# Interface changes in an antibody Fv designed against a Radical SAM protein

The target is a Radical SAM protein from Bacillales, possibly a single domain of it.

Target sequence: MADYRFVWNERLHIHLPELEREWELYSREVQARIIEEWELIRGRIPDLIMQLEQSINGKQAELNNEENFERSCLLNAQIAEYASRINDLHIWYRLNQELESRRHS

Starting Fv, numbered sequentially along each chain: VH: DVQLQESGPGLVKPSQSLSLTCSVTGYSITSGDADSWIRQFPGNKLEWMGYIYSDGLASFNPSLKSRFSITRDTSKNQFFLKLNSVTTEDTATYYCTRVDSRIHAMAFWGQGTSVTVSS VL: DIQLTQTTSSLSASLGDRVTISCRASQDVRKLLNWYQQKPDGTVKLLIYYASKLHSGVPSRFTASGSGRDYSLAISNLEQEDIATYFCQQSLISPYTFGGGTKLEIK

Predicted starting complex, target first:
Amino acid sequence: MADYRFVWNERLHIHLPELEREWELYSREVQARIIEEWELIRGRIPDLIMQLEQSINGKQAELNNEENFERSCLLNAQIAEYASRINDLHIWYRLNQELESRRHS
Amino acid sequence: DVQLQESGPGLVKPSQSLSLTCSVTGYSITSGDADSWIRQFPGNKLEWMGYIYSDGLASFNPSLKSRFSITRDTSKNQFFLKLNSVTTEDTATYYCTRVDSRIHAMAFWGQGTSVTVSS
Amino acid sequence: DIQLTQTTSSLSASLGDRVTISCRASQDVRKLLNWYQQKPDGTVKLLIYYASKLHSGVPSRFTASGSGRDYSLAISNLEQEDIATYFCQQSLISPYTFGGGTKLEIK
Repeated sequence: MADYRFVWNERLHIHLPELEREWELYSREVQARIIEEWELIRGRIPDLIMQLEQSINGKQAELNNEENFERSCLLNAQIAEYASRINDLHIWYRLNQELESRRHS
Repeated sequence: DVQLQESGPGLVKPSQSLSLTCSVTGYSITSGDADSWIRQFPGNKLEWMGYIYSDGLASFNPSLKSRFSITRDTSKNQFFLKLNSVTTEDTATYYCTRVDSRIHAMAFWGQGTSVTVSS
Repeated sequence: DIQLTQTTSSLSASLGDRVTISCRASQDVRKLLNWYQQKPDGTVKLLIYYASKLHSGVPSRFTASGSGRDYSLAISNLEQEDIATYFCQQSLISPYTFGGGTKLEIK
């Protein structure tokens, strides 16, 4: 079995890499396979961010006209959760840059 | 084995709503991947209509957003298409699909169901 | 929206031939391009994902390549069962658009 895997993340709706070794211990061929698989998966991230932003915009519009306190609190919590997912997706999206800079090229 | 099967009326009158069902075996619609609707117009043009993820978050083709929705019944392992205010331009073959999130592709397709919108 | 252009709408070839079908995107799709086969009875199967990767169960006579805006599908040793329409599809940005299709006929 491989010394790495891509594991489904329910909250972010993507598979995320889990490496069992230090990056530098993988052969160049394995590093290339990991990067290629991650490039495919992370290709969804910009679209996922856009979908979350659109959902936040809709909830913000509801919040602007909401008079019920309990419902306002729910909307705020949902907006905060979606914003947190967007932040996490941005962080994961940059993983490729870190791995690429550590390849000898 | 993964199977998807579309069902619903083959004929709908203009201005009415189109409702279709996708019945699924071989996976759970609450699993991590997404389900989608695709339609094919006369002349072979394919159009992606939208996705729904396992947690209910949905993404729609902007051209359909105000008229189109995807819902589901997780207890029956089914998901649904609803398209409001149809016109003859909505005449198409409708496919339901399973999207494999790891490969970014519609990995499994139903057989398709033909829908004609006419008076 | 990203447009995908399959310039050839139909092809005619003989059993055993090799054919190539092209797909050009209106912008770089970063290899997020898939190929589908639609049989005459309307059934659709995924053939290729991520520009060049063969989906499970697809015969090795199907190959594909490409990057940037230019992609191709090749079918070698054509068989009768390869009579179909072939579509490319980009998965980079919604709406996830399809090419117009290339119909393959065996003469």

All structures and binding effects described here are computed predictions, not experimental observations.

## The heavy-chain loops and their light-chain neighbours

The first mutant, heavy-chain S31G+L57Y, gives a predicted gain and becomes the parent sequence. In CDR-H2, Leu57 lies against target Leu52, whereas Tyr57 meets target His13 and hydrogen-bonds to Ser55. Heavy-chain Ser54 and Ser101 also gain hydrogen bonds, while Ser59 loses one. Position 31 makes no lasting contact either way, so the tyrosine is the likelier cause, although it is not tested alone.

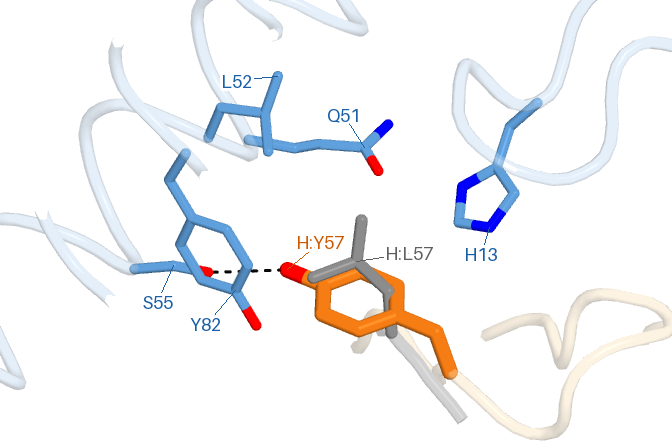
Heavy-chain L57Y, with the old side chain gray, the new one orange, and target His13, Gln51, Leu52, Ser55 and Tyr82 blue. Throughout, dashed lines are the polar contacts of just the one model drawn; only those that persist from model to model count as bonds in the text.

With heavy-chain Y53G+R102L, predicted binding is much weaker. In the parent sequence, Tyr53 rests against target Trp8 and His13 and hydrogen-bonds to Arg44 and Gln51, while Arg102 of CDR-H3 lies along target His15. The mutant gives up both a ring and a charge, and cannot be placed reliably on the target.

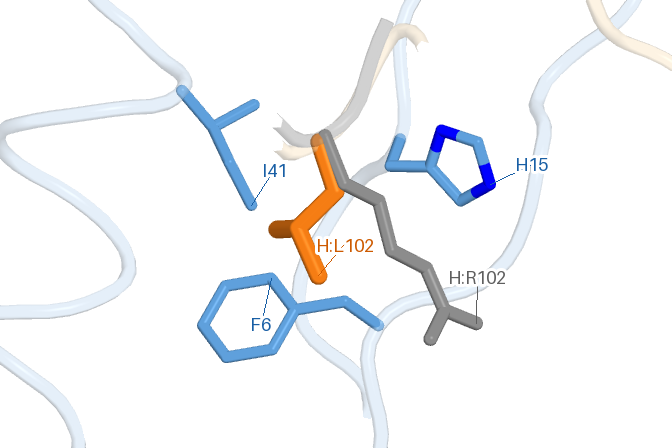
Heavy-chain R102L, overlaid on the parent pose beside target Phe6, His15 and Ile41.

Heavy-chain D33N+S54E produces a large predicted loss. Asp33 of CDR-H1 only grazes target Trp8 and His15, but heavy-chain Ser54 hydrogen-bonds to target Trp8 and Glu10. A glutamate there might repel Glu10, though no dependable structure supports this.

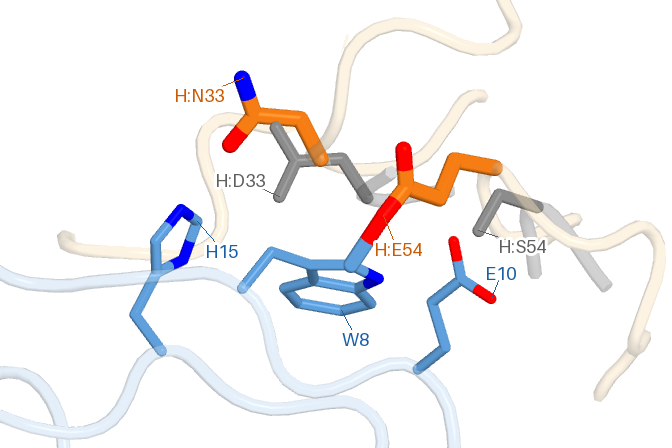
Heavy-chain D33N+S54E near target Trp8, Glu10 and His15.

For heavy-chain R102K + light-chain Y50D, predicted affinity decreases. Lys102 keeps the contact with target His15 and adds Trp8, but Asp50 in CDR-L2 loses the tyrosine's contact with target Leu40. The Fv shifts, and heavy-chain Ser54 loses both hydrogen bonds. A carboxylate is a poor partner for leucine, which may explain part of the loss.

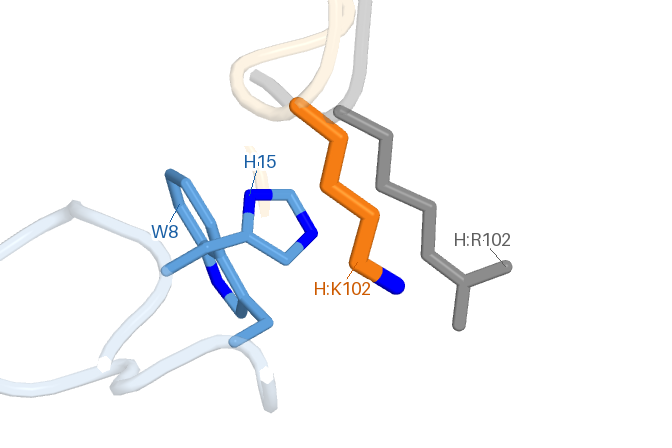
Heavy-chain R102K beside target Trp8 and His15, with the parent overlaid on the new pose.

Heavy-chain D33Y + light-chain I93L is predicted to be strongly deleterious. Ile93 of CDR-L3 sits against target Asp47 and Met50, and the mutant's binding geometry is uncertain. Replacing the small, acidic Asp33 with a ring is chemically the more drastic change, but the pair does not separate their effects.

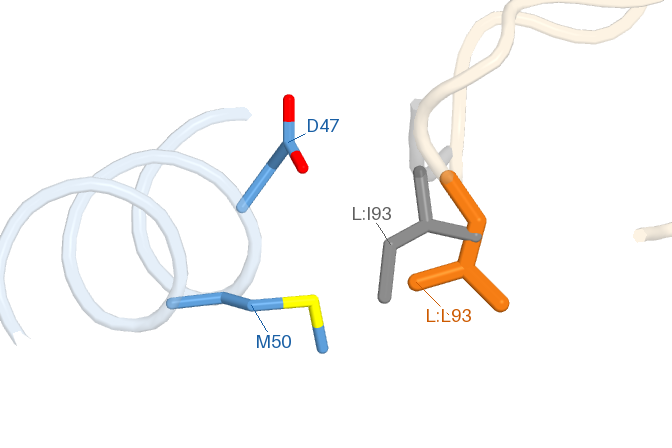
Light-chain I93L, overlaid on the parent pose beside target Asp47 and Met50.

The mutant heavy-chain H104D + light-chain L92H is expected to be a much weaker binder. His104 normally lies against target Arg44, and Leu92 skims target Gly43 and Asp47. An aspartate could in principle pair with the arginine, yet no credible complex emerges.

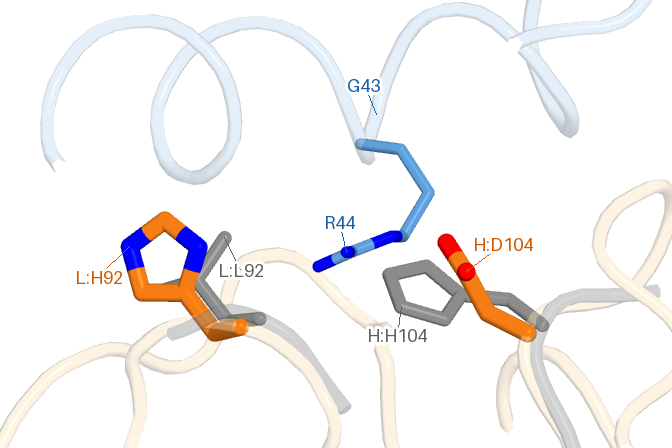
Heavy-chain H104D + light-chain L92H near target Gly43 and Arg44.

Heavy-chain Y51F+R102A sharply decreases predicted affinity. Tyr51, at the margin of target Arg44, loses its hydroxyl, and alanine removes the long side chain that reaches target His15. Without a trustworthy pose, the loss cannot be assigned to either.

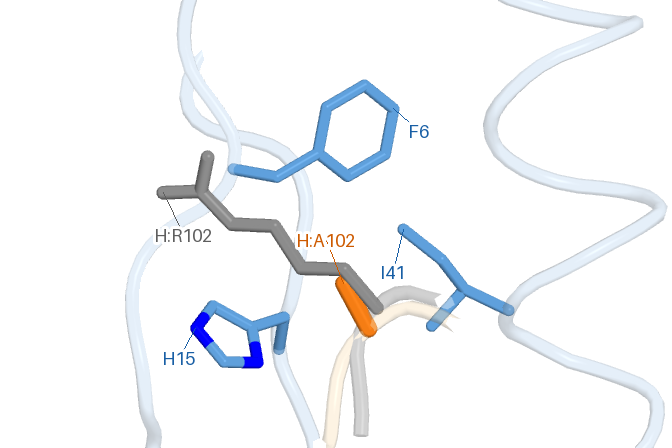
Heavy-chain R102A, overlaid on the parent pose beside target Phe6, His15 and Ile41.

## CDR-L3 and the helix around target Asp47

Light-chain I93Y is predicted to be beneficial and is carried forward. Tyrosine retains the contacts with target Asp47 and Met50 and extends to Pro46. Aromatic rings pack well against proline and methionine, so broader coverage of this helical surface probably explains the gain.

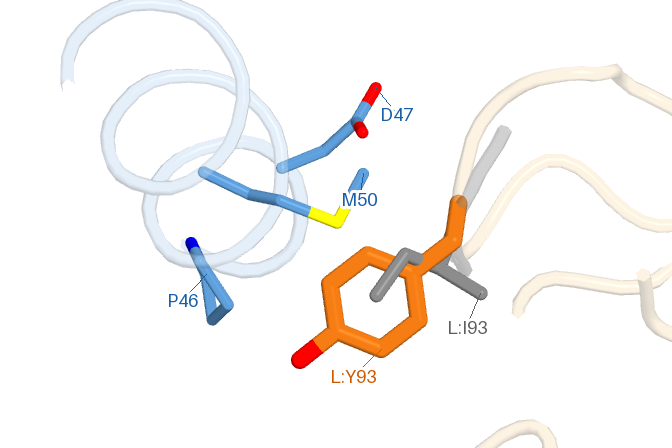
Light-chain I93Y with target Pro46, Asp47 and Met50.

## The strand surface around target Trp8 and His15

Heavy-chain Y53G+I103V brings a large predicted loss. Ile103 only brushes target Leu40, whereas Tyr53 engages target Trp8, His13 and Arg44. Neither mutant containing Gly53 yields a reliable complex, which suggests that the missing ring matters.

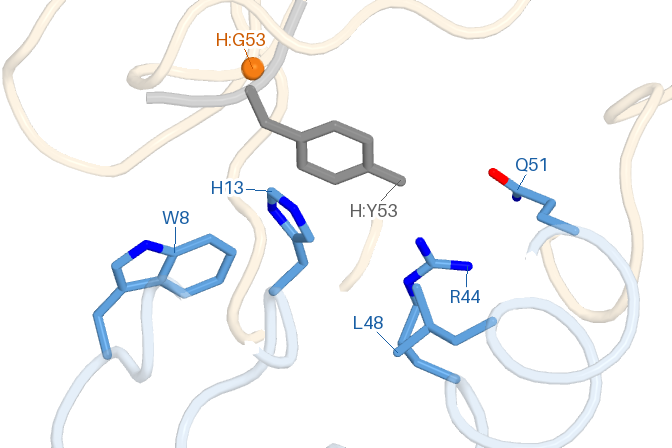
Heavy-chain Y53G among target Trp8, His13, Arg44, Leu48 and Gln51.

With heavy-chain D33L alone, predicted binding is far weaker. Aspartate makes marginal contact with target Trp8 and His15, and leucine only with His15, while heavy-chain His104 loses its packing against target Leu40 and Ile41. The local contacts hardly explain so large an effect; Asp33 may help organize the neighbouring loops.

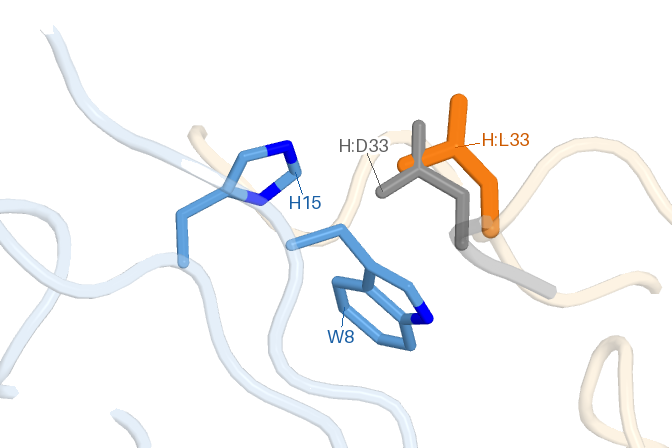
Heavy-chain D33L beside target Trp8 and His15.

Heavy-chain S101L+R102Y is predicted to be neutral, and the parent sequence is kept. Leu101 trades a hydrogen bond to target His15 for packing against Trp8 and Arg44. Tyr102 keeps target His15, adds Phe6 and Ile41, and replaces the salt bridge to Glu37 with a hydrogen bond. Added nonpolar contact appears to balance the polar interactions surrendered.

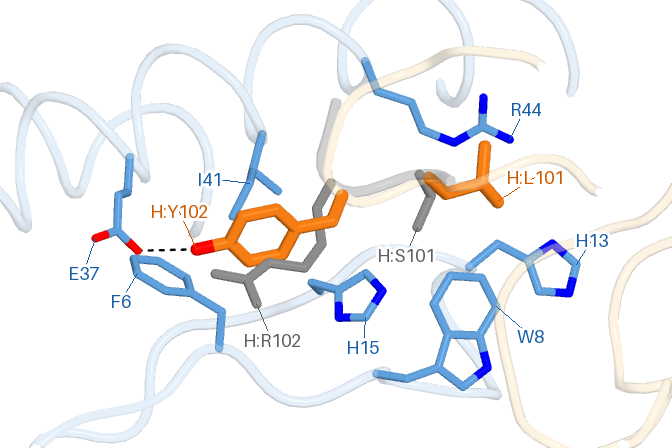
Heavy-chain S101L+R102Y with target Phe6, Trp8, His15, Glu37, Ile41 and Arg44.

Heavy-chain Y53F + light-chain L92V increases predicted affinity, and both changes enter the parent sequence. Phe53 stays against target Trp8 and His13 but cannot hydrogen-bond to Arg44. Heavy-chain Tyr51 now bonds to that arginine and, together with Ser59, to target Gln51. Val92, like leucine, only skirts target Asp47. The rearranged bonds may underlie the gain, although neither change is isolated.

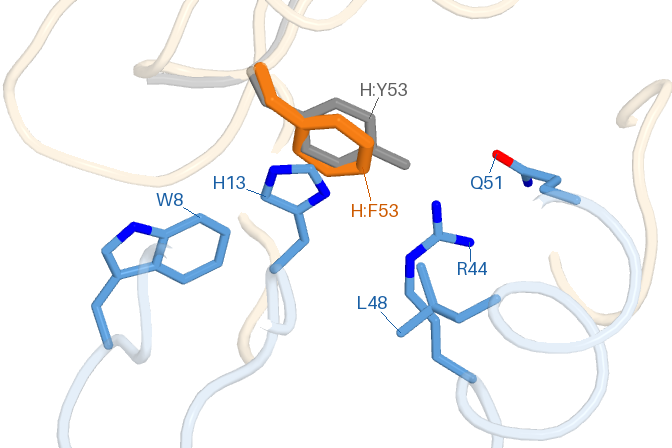
Heavy-chain Y53F among target Trp8, His13, Arg44, Leu48 and Gln51.

Heavy-chain D33R + light-chain R30K results in a severe predicted loss. The Fv adopts a different pose, with Arg33 against target Glu98 instead of near Trp8 and His15. In CDR-L1, Lys30 lacks the bond that arginine makes to the backbone of target Gly43. Charge reversal at position 33 is a plausible contributor.

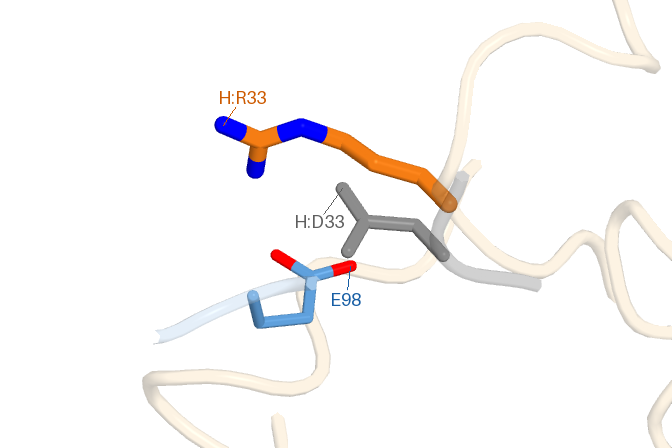
Heavy-chain D33R beside target Glu98, with the parent overlaid on the new pose.

## The light chain along target Leu40 to Gln51

Light-chain Y96F makes predicted binding stronger and is retained. Tyr96 of CDR-L3 hydrogen-bonds to target Arg44, Asp47 and Gln51, whereas phenylalanine simply rests against Arg44. New bonds join heavy-chain Asp33 to target His15, the light-chain Val92 backbone to target Arg44, and light-chain Ser94 to target Asp47. Removing the hydroxyl seems to let other polar groups pair more favourably.

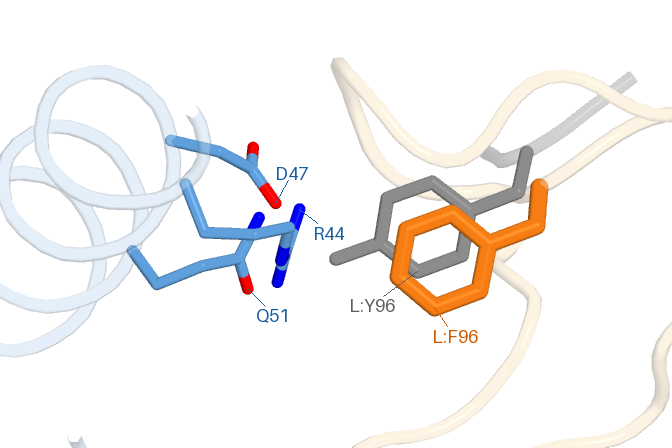
Light-chain Y96F with target Arg44, Asp47 and Gln51.

For heavy-chain D55N + light-chain F96Y, predicted affinity falls steeply. Asn55 keeps a hydrogen bond to target His13 and adds one to the Glu10 backbone, but loses the aspartate's packing against both. With Tyr96 restored, the bonds just gained disappear. The reversion probably explains part of the loss, leaving the share of Asn55 uncertain.

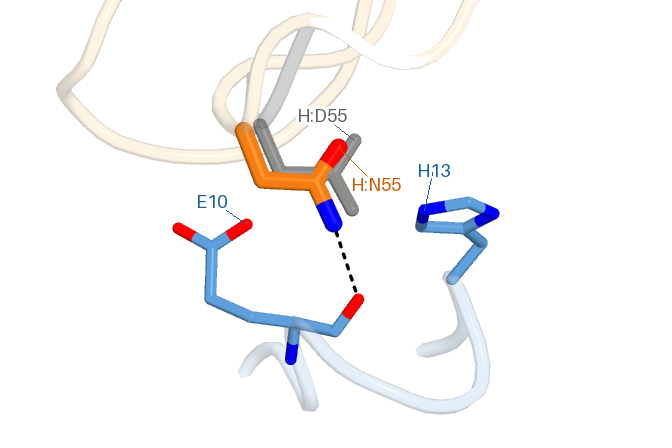
Heavy-chain D55N beside target Glu10 and His13.

Light-chain Y50F is predicted to be highly deleterious. Tyr50 lies against target Leu40, but Phe50 meets target Glu20 in a different pose. The hydroxyl has no evident bonding partner on the target, so the contacts do not explain why its removal is so costly.

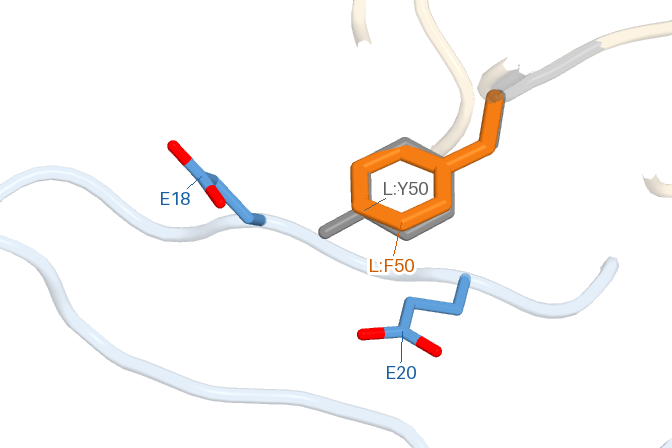
Light-chain Y50F near target Glu18 and Glu20, with the parent overlaid on the new pose.

## CDR-H2 and CDR-H1 at the target histidines

The heavy-chain F53R mutant is expected to be a far weaker binder. Arginine keeps the contact with target His13 and bonds to Gln51, but abandons Trp8, while heavy-chain Asp33 and Ser54 lose their hydrogen bonds. A flexible cation apparently cannot replace a ring on this aromatic surface, perhaps partly because target Arg44 is nearby.

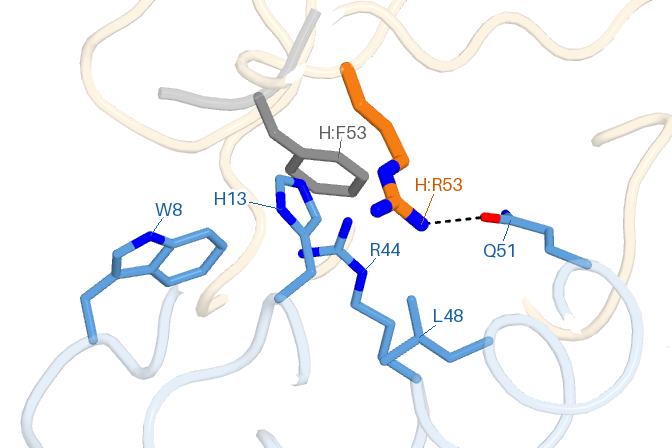
Heavy-chain F53R among target Trp8, His13, Arg44, Leu48 and Gln51.

Heavy-chain D33Y on its own gives a large predicted loss. The hydrogen bond to target His15 vanishes, tyrosine finds no stable contact, and heavy-chain Arg102 loses its salt bridge to target Glu37. Together with the other replacements at position 33, this suggests a need for a small, acidic side chain.

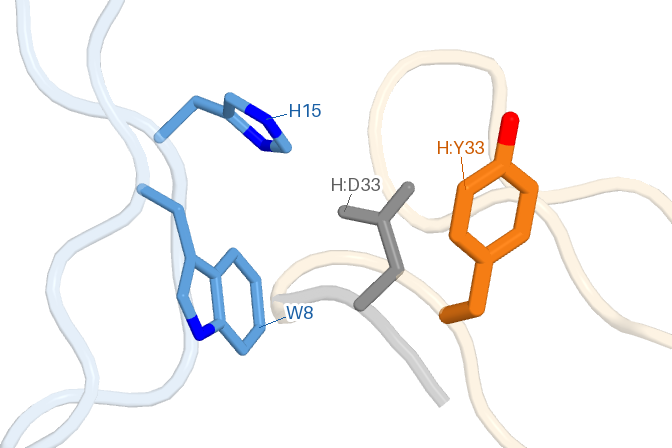
Heavy-chain D33Y beside target Trp8 and His15.

## The interface as a whole

The best design combines heavy-chain S31G+Y53F+L57Y with light-chain L92V+I93Y+Y96F. Its interface is modelled with confidence, and its predicted binding is much stronger than that of the starting Fv.

Final sequence: VH: DVQLQESGPGLVKPSQSLSLTCSVTGYSITGGDADSWIRQFPGNKLEWMGYIFSDGYASFNPSLKSRFSITRDTSKNQFFLKLNSVTTEDTATYYCTRVDSRIHAMAFWGQGTSVTVSS VL: DIQLTQTTSSLSASLGDRVTISCRASQDVRKLLNWYQQKPDGTVKLLIYYASKLHSGVPSRFTASGSGRDYSLAISNLEQEDIATYFCQQSVYSPFTFGGGTKLEIK

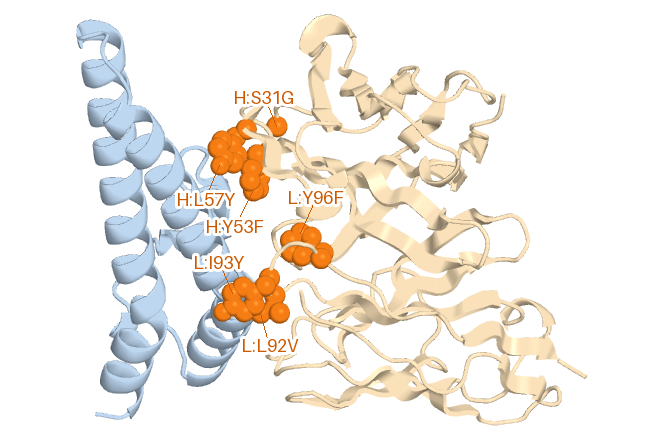
The final complex, with the target pale blue, the Fv pale orange and side chains that differ from the start as orange spheres.

On the target strands bearing Trp8, His13 and His15, the predictions favour aromatic rings at heavy-chain positions 53 and 57, supported by the short hydrogen-bonding residues Asp33, Ser54 and Asp55. Heavy-chain Arg102 spans target His15 and Glu37, although the Leu101 and Tyr102 pair serves about equally well. Along the target's helical face, the predictions favour heavy-chain His104 against Leu40, Ile41 and Arg44, with three light-chain rings: Tyr50 on target Leu40, Tyr93 over target Pro46, Asp47 and Met50, and Phe96 on target Arg44.

The predictions argue against replacing heavy-chain Asp33, removing the ring at heavy-chain position 53, or altering light-chain Tyr50. Acidic residues at heavy-chain positions 54 and 104, and leucine or alanine at 102, also look unfavourable, though only from paired changes. Tyrosine hydroxyls need to be judged individually, since phenylalanine is favoured at light-chain position 96, accommodated at heavy-chain position 53, and strongly disfavoured at light-chain position 50.